The target was the DNA replication complex GINS protein SLD5 from Digenea.

Target sequence: MDAPLAPDLEEIIGGSDEENEADTELLTPAELLKRLVKVWQNEKVAPELLGAHPDLLSLVQDETDRLEAQAKSLPAGDLRAQIKRLQVERIRYMISDYMRTRVSKVEQFAEHILAEERARPDTEPPHLTAEEFLFAKSYTNSIKEYLKSVIVSRLPANMQTVKDEDLAFHPSPHSYVFCRALSRVSSVVVDEPSGGESQSRTVSLTLEPGEQHLLPYSAIKQHVESGNVILI

Starting minibinder sequence: SKSAFEEFLDILDEDDEELEKTVKKVQGSPRKFENFLMRVVLAADTPEDIRQAIRILKRMKKMALPKYREDVQIFLDHAESLQ

In silico complex, binder last:
């Protein structure tokens, strides 16, 4: 399903009931939701954990609370209140699903994700929020203690050392993903394996705006991060 | 080998004035403060690193503005659980 609701949420939020203050707004609710949909879509499709967007989520949550308050202030049975409640439900679903997707990736790739954060320069923003980081550390510690108590501690002493990198599950950046170019992207390099023979060939592609492609995630990763490609 | 941040933590472990200055600087935004706490715990690999992180976090709790003390306590509890 490409969207949570059949009607365009922008049209619902952009309804004219109470929002004729265009000259005074810094960001519109429609612009926030467009960004949320892109972030949510990318995270659901990407084979690895993407960068966090805590400021975006905070802004969307504030707008959702405002919409809910507006719905509660309207008379019972008012159609406008029902529409606003549907908007709130859609937004909360996207936020919840986005967060569940991120937690699932942390559970799956915790040691890899933590290793990437250790290697990340101090000048770059972390990919984990503080809550996600604490969860990842607790989860990996619990897995290590379980393995130590059940498997490793029952081995001979010379086999009881297990390195964290030996336990790390790695995402598969060569996984193929569907994507759409939002701007012209040149020189996308793709390795085409020759069916298990001796070597692969490299192919260089140019993606035009609006084109859909099935490509390895690693070939377009930087363009997803820059916003020039969206995962579908 | 030690990163520049790990060397900085060694300095903070011994110098209350530098730690207080650092705490005031990172309190400039909630996100900077949380990122700093995360980096302190992330740097803690060895048992000695964990003890160092705990010492630094305990002192930070006393130095931090009241609104940040719960955040420090959450990270302190976590570091203590790694012992």
């Amino acid at each position: 399903m490409d969207a949570p609701l059949a009607p365009d949420l922008e049209e619902i939020i952009g309804g004219s009931d109470e929002e004729n203050e265009a000259d005074t707004e810094l960001l519109t609710p429609a612009e926030l939701l467009k960004r949320l949909v892109k972030v949510w879509q990318n995270e659901k499709v990407a084979p690895e954990l993407l960068g966090a967007h805590p400021d975006l989520l905070s802004l969307v949550q504030d707008e959702t609370d405002r919409l809910e308050a507006q719905a509660k202030s309207l008379p019972a049975g008012d159609l406008r209140a029902q529409i606003k409640r549907l908007q709130v439900e859609r937004i909360r679903y996207m936020i919840s699903d986005y967060m569940r997707t991120r937690v699932s990736k942390v559970e799956q790739f915790a040691e890899h994700i933590l290793a990437e954060e250790r290697a990340r320069p101090d000048t770059e923003p972390p990919h984990l929020t503080a809550e996600e980081f604490l969860f990842a550390k607790s989860y990996t510690n619990s897995i290590k203690e379980y393995l130590k108590s059940v498997i490793v501690s029952r081995l001979p002493a010379n086999m009881q050392t297990v390195k964290d990198e030996d336990l790390a599950f790695h995402p598969s950046p060569h996984s193929y993903v569907f994507c759409r170019a939002l701007s012209r992207v040149s020189s996308v390099v793709v390795d085409e394996p020759s069916g298990g023979e001796s070597q692969s060939r490299t192919v260089s592609l140019t993606l035009e705006p609006g084109e859909q492609h099935l490509l390895p995630y690693s070939a377009i990763k930087q363009h997803v991060e820059s916003g020039n490609v969206i995962l579908i | 080998s030690k990163s520049a941040f790990e060397e900085f933590l060694d300095i903070l472990d011994e110098d209350d004035e530098e730690l207080e200055k650092t705490v005031k600087k990172v309190q400039g935004s909630p996100r900077k403060f949380e990122n700093f706490l995360m980096r302190v715990v992330l740097a803690a690999d060895t048992p000695e690193d964990i003890r160092q992180a705990i010492r630094i976090l305990k002192r930070m709790k006393k130095m931090a503005l009241p609104k940040y003390r719960e955040d420090v306590q959450i990270f302190l509890d976590h570091a203590e659980s790694l012992q």

Every structure here is a prediction, and every verdict on binding was computed from the modelled interface rather than measured.

## Step 1: position 4

Arginine in place of Ala4, in the binder's first helix, was predicted to leave binding about the same. Alanine had made no consistent contact, whereas arginine formed a salt bridge with the target's Glu11. Meanwhile, the binder's Glu34 stopped resting against the target's Ala130. The new charge pair brought no net benefit, and the starting design remained the incumbent.

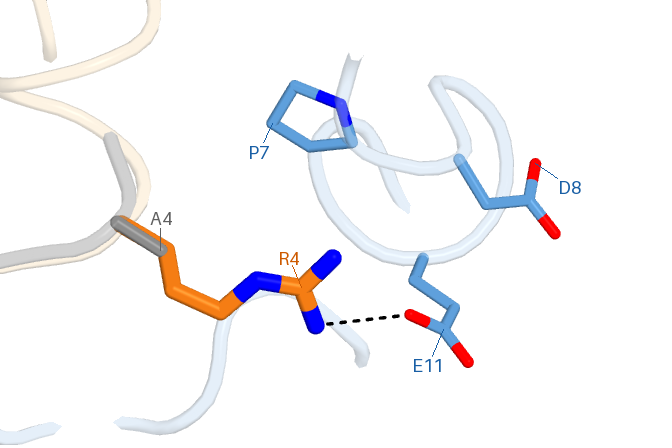
Arginine in place of Ala4 near the target's Pro7, Asp8 and Glu11, with the old binder laid onto the new pose; in the close-ups the old side chain is gray, the new one orange and target residues blue. Each close-up shows one of several predicted models, with close polar atoms joined by dashes; the discussion ignores those that don't recur across predictions.

## Step 2: position 82

Glutamate in place of Leu82, near the end of the binder's fifth helix, was predicted to improve binding. Leucine had simply leaned against the target's Asn141. Glutamate hydrogen-bonded to that residue and also formed a salt bridge with the target's Lys137. An amide and a positive charge both suit a carboxylate, so the gain probably came from matching a polar patch with a polar side chain. This variant became the incumbent.

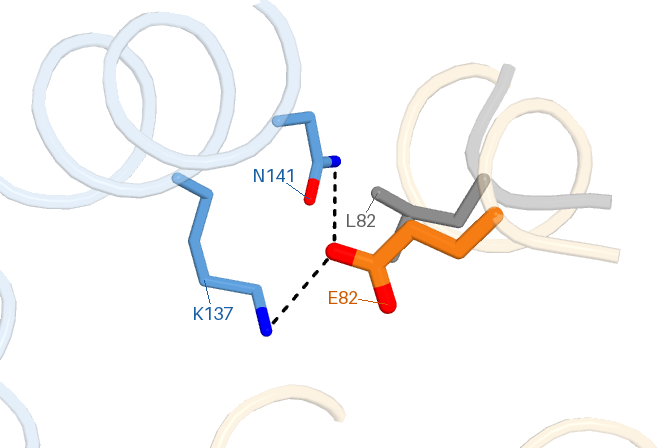
Glutamate in place of Leu82, with the target's Lys137 and Asn141.

## Step 3: position 82

With arginine in place of Glu82, the swap was predicted to impair binding severely. The model could not place the binder reliably, so there were no new contacts to read. Glutamate had paired with the target's Lys137 and Asn141, and reversing its charge would plausibly turn attraction to the lysine into repulsion. The incumbent kept Glu82.

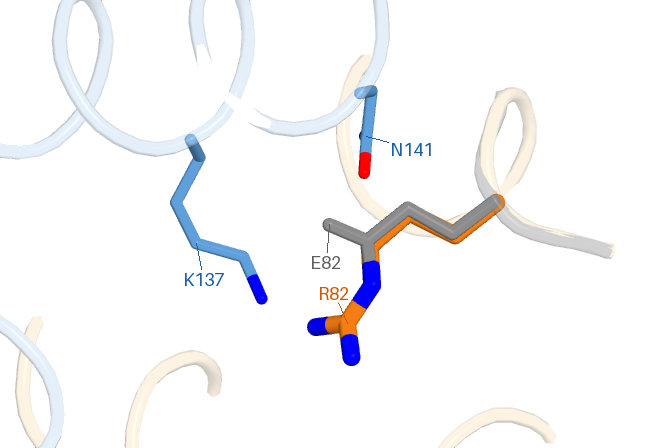
Arginine in place of Glu82, laid onto the earlier design's pose beside the target's Lys137 and Asn141.

## Step 4: positions 38 and 82

Leucine in place of Met38, together with glutamine in place of Glu82, was predicted to impair binding greatly. No trustworthy arrangement of the complex emerged. Met38, in the binder's third helix, had lain against the target's Pro126 and Phe133, and shorter, branched leucine may have fitted there less well. Glutamine can still form hydrogen bonds, but lacks the charge that paired Glu82 with the target's Lys137. Either swap could have been responsible, and neither was kept.

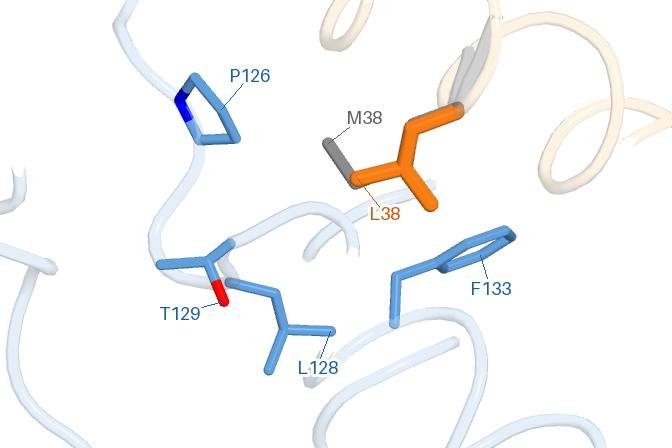
Leucine in place of Met38, laid onto the earlier design's pose near the target's Pro126, Leu128, Thr129 and Phe133.

## Step 5: positions 31 and 42

This step put isoleucine in place of Arg31 and histidine in place of Leu42, both in the third helix, and was predicted to impair binding sharply. Arg31 had touched the target's Pro54 and formed a salt bridge with its Asp55, which isoleucine only grazed. Leu42 had nestled against the target's Glu117, Arg118 and Phe133. Histidine retained the contacts with Arg118, including a backbone hydrogen bond, and with Phe133. It left Glu117 for the target's Leu114, touching it and hydrogen-bonding to its backbone.

The binder also moved, and its Glu82 lost the salt bridge with the target's Lys137. Lost charge pairs and a more polar ring in a largely oily site may both have contributed. The incumbent stood.

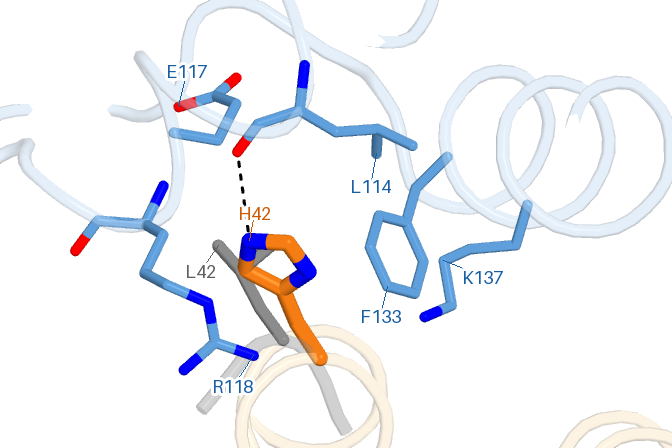
Histidine in place of Leu42 among the target's Leu114, Glu117, Arg118, Phe133 and Lys137.

## Step 6: positions 41 and 42

Phenylalanine in place of Val41 and aspartate in place of Leu42 were together predicted to impair binding by a wide margin. Valine had touched the target's Phe133, and the larger ring reached its Leu134 and Lys137 as well. Aspartate formed salt bridges with the target's Arg118 and Lys137, but gave up leucine's contacts with Glu117 and Phe133.

As the binder resettled, its Arg31 engaged the target's loop at Asp122, Glu124 and Pro126, while its Asn35 and Met38 came away from Pro126. One reading is that the new salt bridges could not repay the loss of nonpolar packing at position 42, though the ring at 41 may also have displaced the helix. Both swaps were discarded.

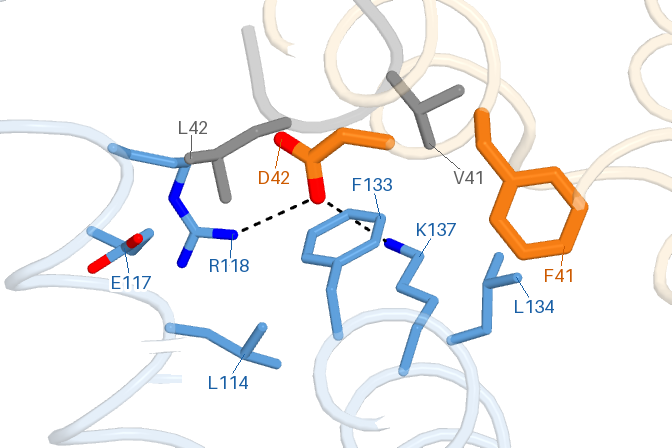
Aspartate in place of Leu42 and phenylalanine in place of Val41, with the target's Leu114, Glu117, Arg118, Phe133, Leu134 and Lys137.

## Step 7: position 42

On its own, phenylalanine in place of Leu42 was predicted to impair binding heavily. Leucine had fitted against the target's Glu117, Arg118 and Phe133, but the variant's position on the target was too uncertain to interpret. The swap preserved nonpolar character, so the likelier difficulty was accommodating a rigid ring with the surrounding residues as they then stood. Leucine stayed in the incumbent.

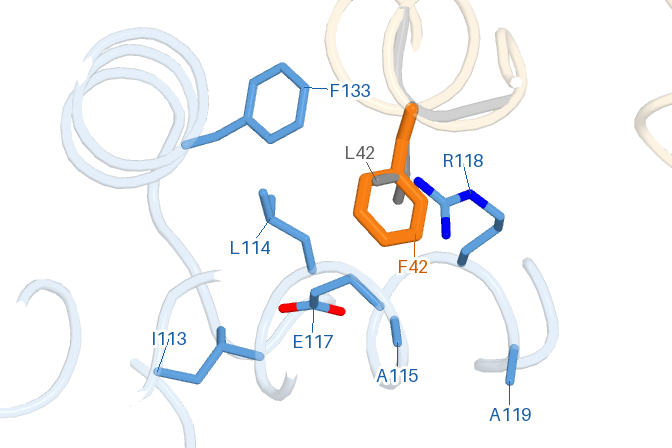
Phenylalanine in place of Leu42, laid onto the earlier design's pose near the target's Leu114, Glu117, Arg118 and Phe133.

## Step 8: position 38

Phenylalanine in place of Met38 was predicted to impair binding drastically, and again the model found no dependable docking. Methionine's slender, flexible chain had reached the target's Pro126 and Phe133. A broad ring may have been unable to follow that path, which would make shape more important here than greasiness alone. The incumbent was unchanged.

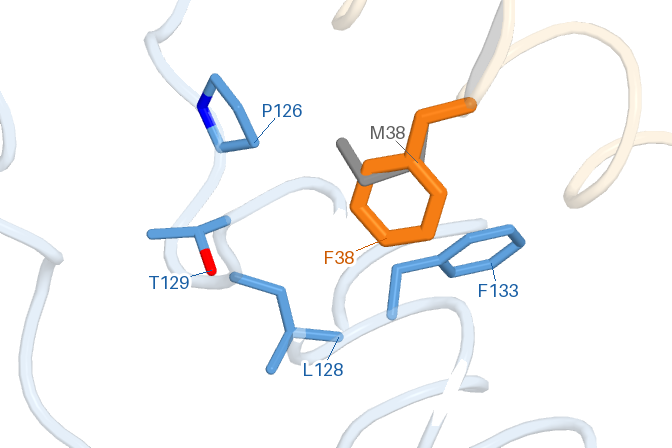
Phenylalanine in place of Met38, laid onto the earlier design's pose near the target's Pro126, Leu128, Thr129 and Phe133.

## Step 9: positions 38, 78 and 79

Arginine in place of Met38, phenylalanine in place of His78 and leucine in place of Ala79 were jointly predicted to improve binding. Arg38 kept methionine's contact with the target's Phe133, and added a salt bridge with its Glu117 and hydrogen bonds to the backbone of its Leu128 and Thr129. Arginine seems suited to this spot because its long stem can lie against a ring while its tip donates hydrogen bonds.

In the fifth helix, His78 had touched the target's Leu134 and hydrogen-bonded to its Ser138. Phenylalanine traded that bond for packing across Leu134, Lys137 and Ser138. Position 79 made no consistent target contact before or after.

The binder shifted, bringing its Asn35 into a hydrogen bond with the target's Asp122 and its Asp45 into a salt bridge with Lys137. Its Glu34 also escaped the like charge of the target's Glu131, although the Asn35 contact with Pro126 and the Leu42 contact with Glu117 were lost. No single swap could be credited, and all three entered the new incumbent.

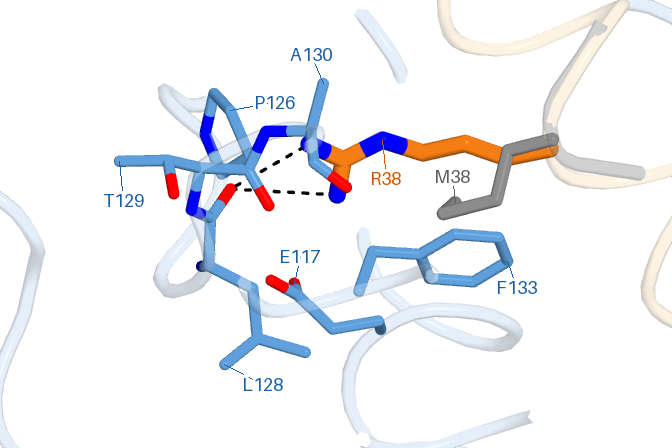
Arginine in place of Met38 with the target's Glu117, Pro126, Leu128, Thr129 and Phe133, the old binder laid onto the new pose.

## Step 10: positions 38 and 78

Combining lysine in place of Arg38 with proline in place of Phe78 was predicted to impair binding severely. The complex could not be modelled with confidence. Lysine keeps the positive charge but lacks the broad tip with which arginine had bridged the target's Glu117 and the backbone of Leu128 and Thr129. Proline removed the ring that had covered the target's Leu134, Lys137 and Ser138, and it tends to disrupt helices. Either could explain the result, and the incumbent retained Arg38 and Phe78.

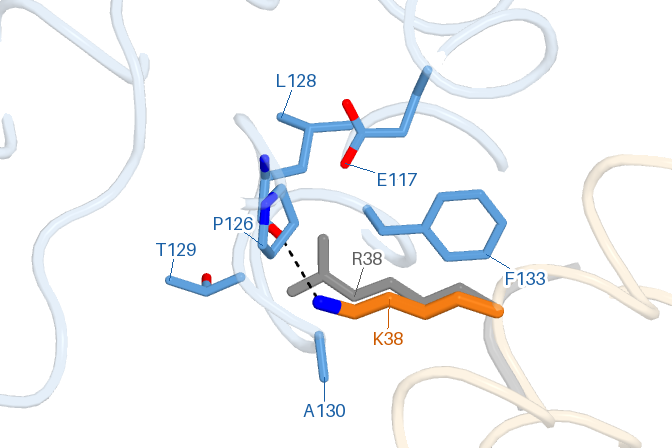
Lysine in place of Arg38, with the target's Glu117, Pro126, Leu128, Thr129 and Phe133.

## Step 11: position 31

Histidine in place of Arg31 was predicted to make little difference to binding. In this incumbent, arginine had hydrogen-bonded to the backbone of the target's Thr123 and lain along its Glu124 and Pro125. Histidine kept only the Pro125 contact. With the binder repositioned, its Lys32 met the target's Asp122 and its Phe8 left the target's Pro7. Arginine's extra contacts therefore seemed dispensable, but the swap offered no advantage and was not adopted.

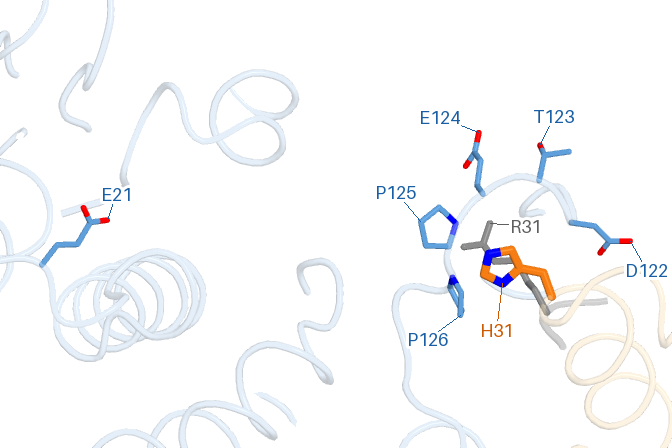
Histidine in place of Arg31 beside the target's loop from Asp122 to Pro126.

## Step 12: position 5

With leucine in place of Phe5, in the first helix, predicted binding was essentially unchanged. Neither side chain held a steady contact with the target, which probably explains the indifference. Elsewhere, the binder's Arg39 gained a salt bridge with the target's Asp122, and its Phe8 lost touch with the target's Pro7. The incumbent carried on with Phe5.

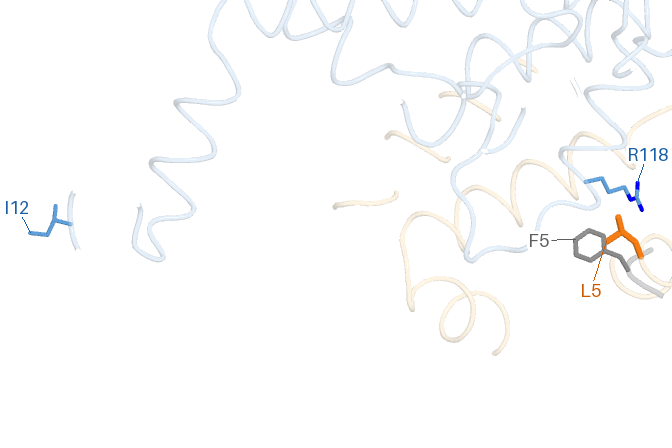
Leucine in place of Phe5, with the target's Ile12 and Arg118.

## Step 13: positions 39 and 45

Valine in place of Arg39, paired with tyrosine in place of Asp45, was predicted to impair binding greatly. The model gave no reliable placement for this variant. Arg39, in the third helix, had only brushed the target's Ile12, while Asp45, in the following loop, had formed a salt bridge with its Lys137. Tyrosine removed that charge and added bulk, and valine is less comfortable in a helix than arginine. The old contacts could not establish the cause, and both swaps were dropped.

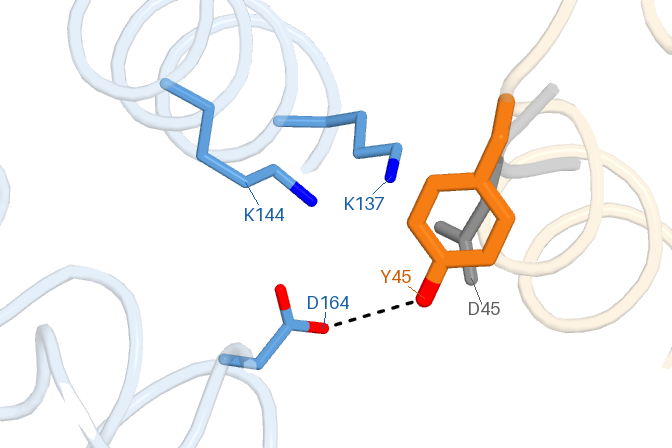
Tyrosine in place of Asp45, with the target's Lys137, Lys144 and Asp164.

## Step 14: positions 25 and 32

Arginine in place of Lys25 and leucine in place of Lys32 were predicted to leave binding much as it was. Lys25, in the second helix, had touched the target's Leu9, whereas arginine found no lasting partner. Lys32, in the third helix, had skimmed the target's Gly14 and Gly15, and leucine instead rested on its Asp122. The binder moved, its Val41 gaining the target's Leu134 and its Phe8 losing the target's Pro7. These exchanges appeared minor or offsetting, and the incumbent remained.

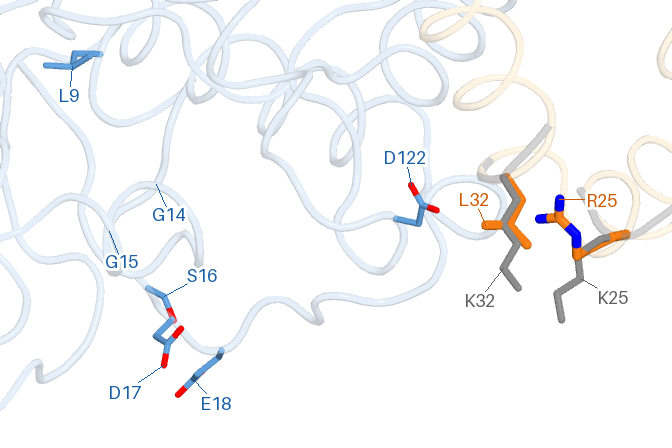
Leucine in place of Lys32 and arginine in place of Lys25, with the target's Leu9, Gly14, Gly15 and Asp122.

## Step 15: positions 42 and 74

Phenylalanine in place of Leu42, this time with leucine in place of Ile74, was predicted to improve binding. Phe42 lay against the same target residues as leucine had in the incumbent: Leu114, Arg118 and Phe133. In the fifth helix, Ile74 had scarcely reached the target's Leu134, while leucine settled against both Leu134 and Glu131. The binder adjusted its position, losing the contact of its Phe8 with the target's Pro7 and the salt bridge of its Asp45 with Lys137.

Fuller nonpolar packing may explain the gain, though neither swap was isolated in this background. The same phenylalanine had fared badly in step 7, so the changes at positions 38, 78 and 79, or Leu74 itself, presumably allowed an arrangement that accommodated the ring. Both swaps were kept.

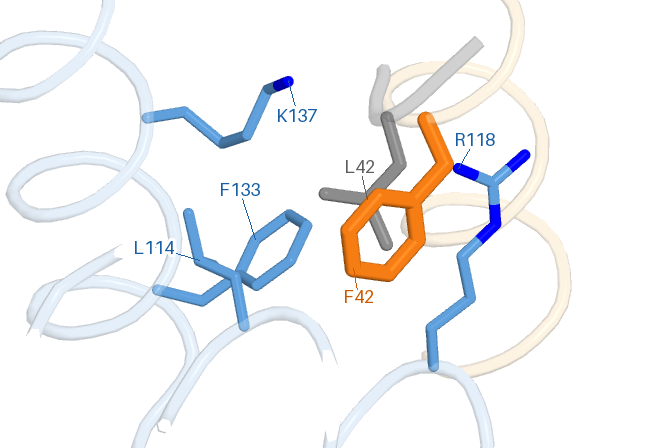
Phenylalanine in place of Leu42, with the target's Leu114, Arg118, Phe133 and Lys137.

## The resulting design

The best design overall was the incumbent after step 15, carrying Arg38, Phe42, Leu74, Phe78, Leu79 and Glu82. Its interface was modelled with confidence, and it was predicted to improve binding greatly over the start.

Final sequence: SKSAFEEFLDILDEDDEELEKTVKKVQGSPRKFENFLRRVVFAADTPEDIRQAIRILKRMKKMALPKYREDVQLFLDFLESEQ

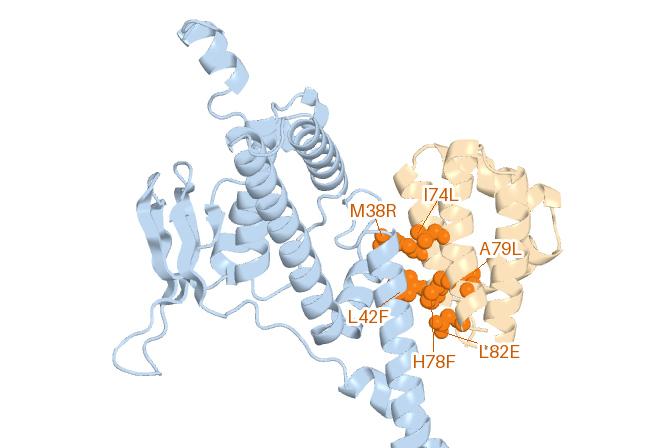
The whole final complex, with the target in pale blue, the binder in pale orange and the side chains that differ from the start as orange spheres.

## What the predictions favored

The predictions favored a nonpolar core, supplied by the binder's third and fifth helices, over the target's Phe133 and Leu134. The binder's Val41, Phe42 and Phe75 met Phe133, while its Leu74, Phe75 and Phe78 covered Leu134. Position 42 did best with a nonpolar side chain, and took phenylalanine only once other positions had changed.

Around that core, the favored polar side chains had specific partners. Arginine at binder position 38 joined the target's Glu117 to the backbone of its Leu128 and Thr129 while lying against Pro126 and Phe133. The binder's Asn35 hydrogen-bonded to the target's Asp122. Glutamate suited position 82, where its hydrogen bond to the target's Asn141 persisted in the final model, although its salt bridge with Lys137 did not.

The predictions argued against arginine at 82 and phenylalanine at 38. Variants with histidine or aspartate at 42, leucine or lysine at 38, proline at 78, or valine at 39 with tyrosine at 45 also fared poorly, though each carried more than one swap. The swaps at positions 4, 5, 25 and 32, and histidine at 31, offered little. Overall, the models favored close packing on the target's hydrophobic patch with well-matched polar groups around it, and an added salt bridge did not guarantee a gain.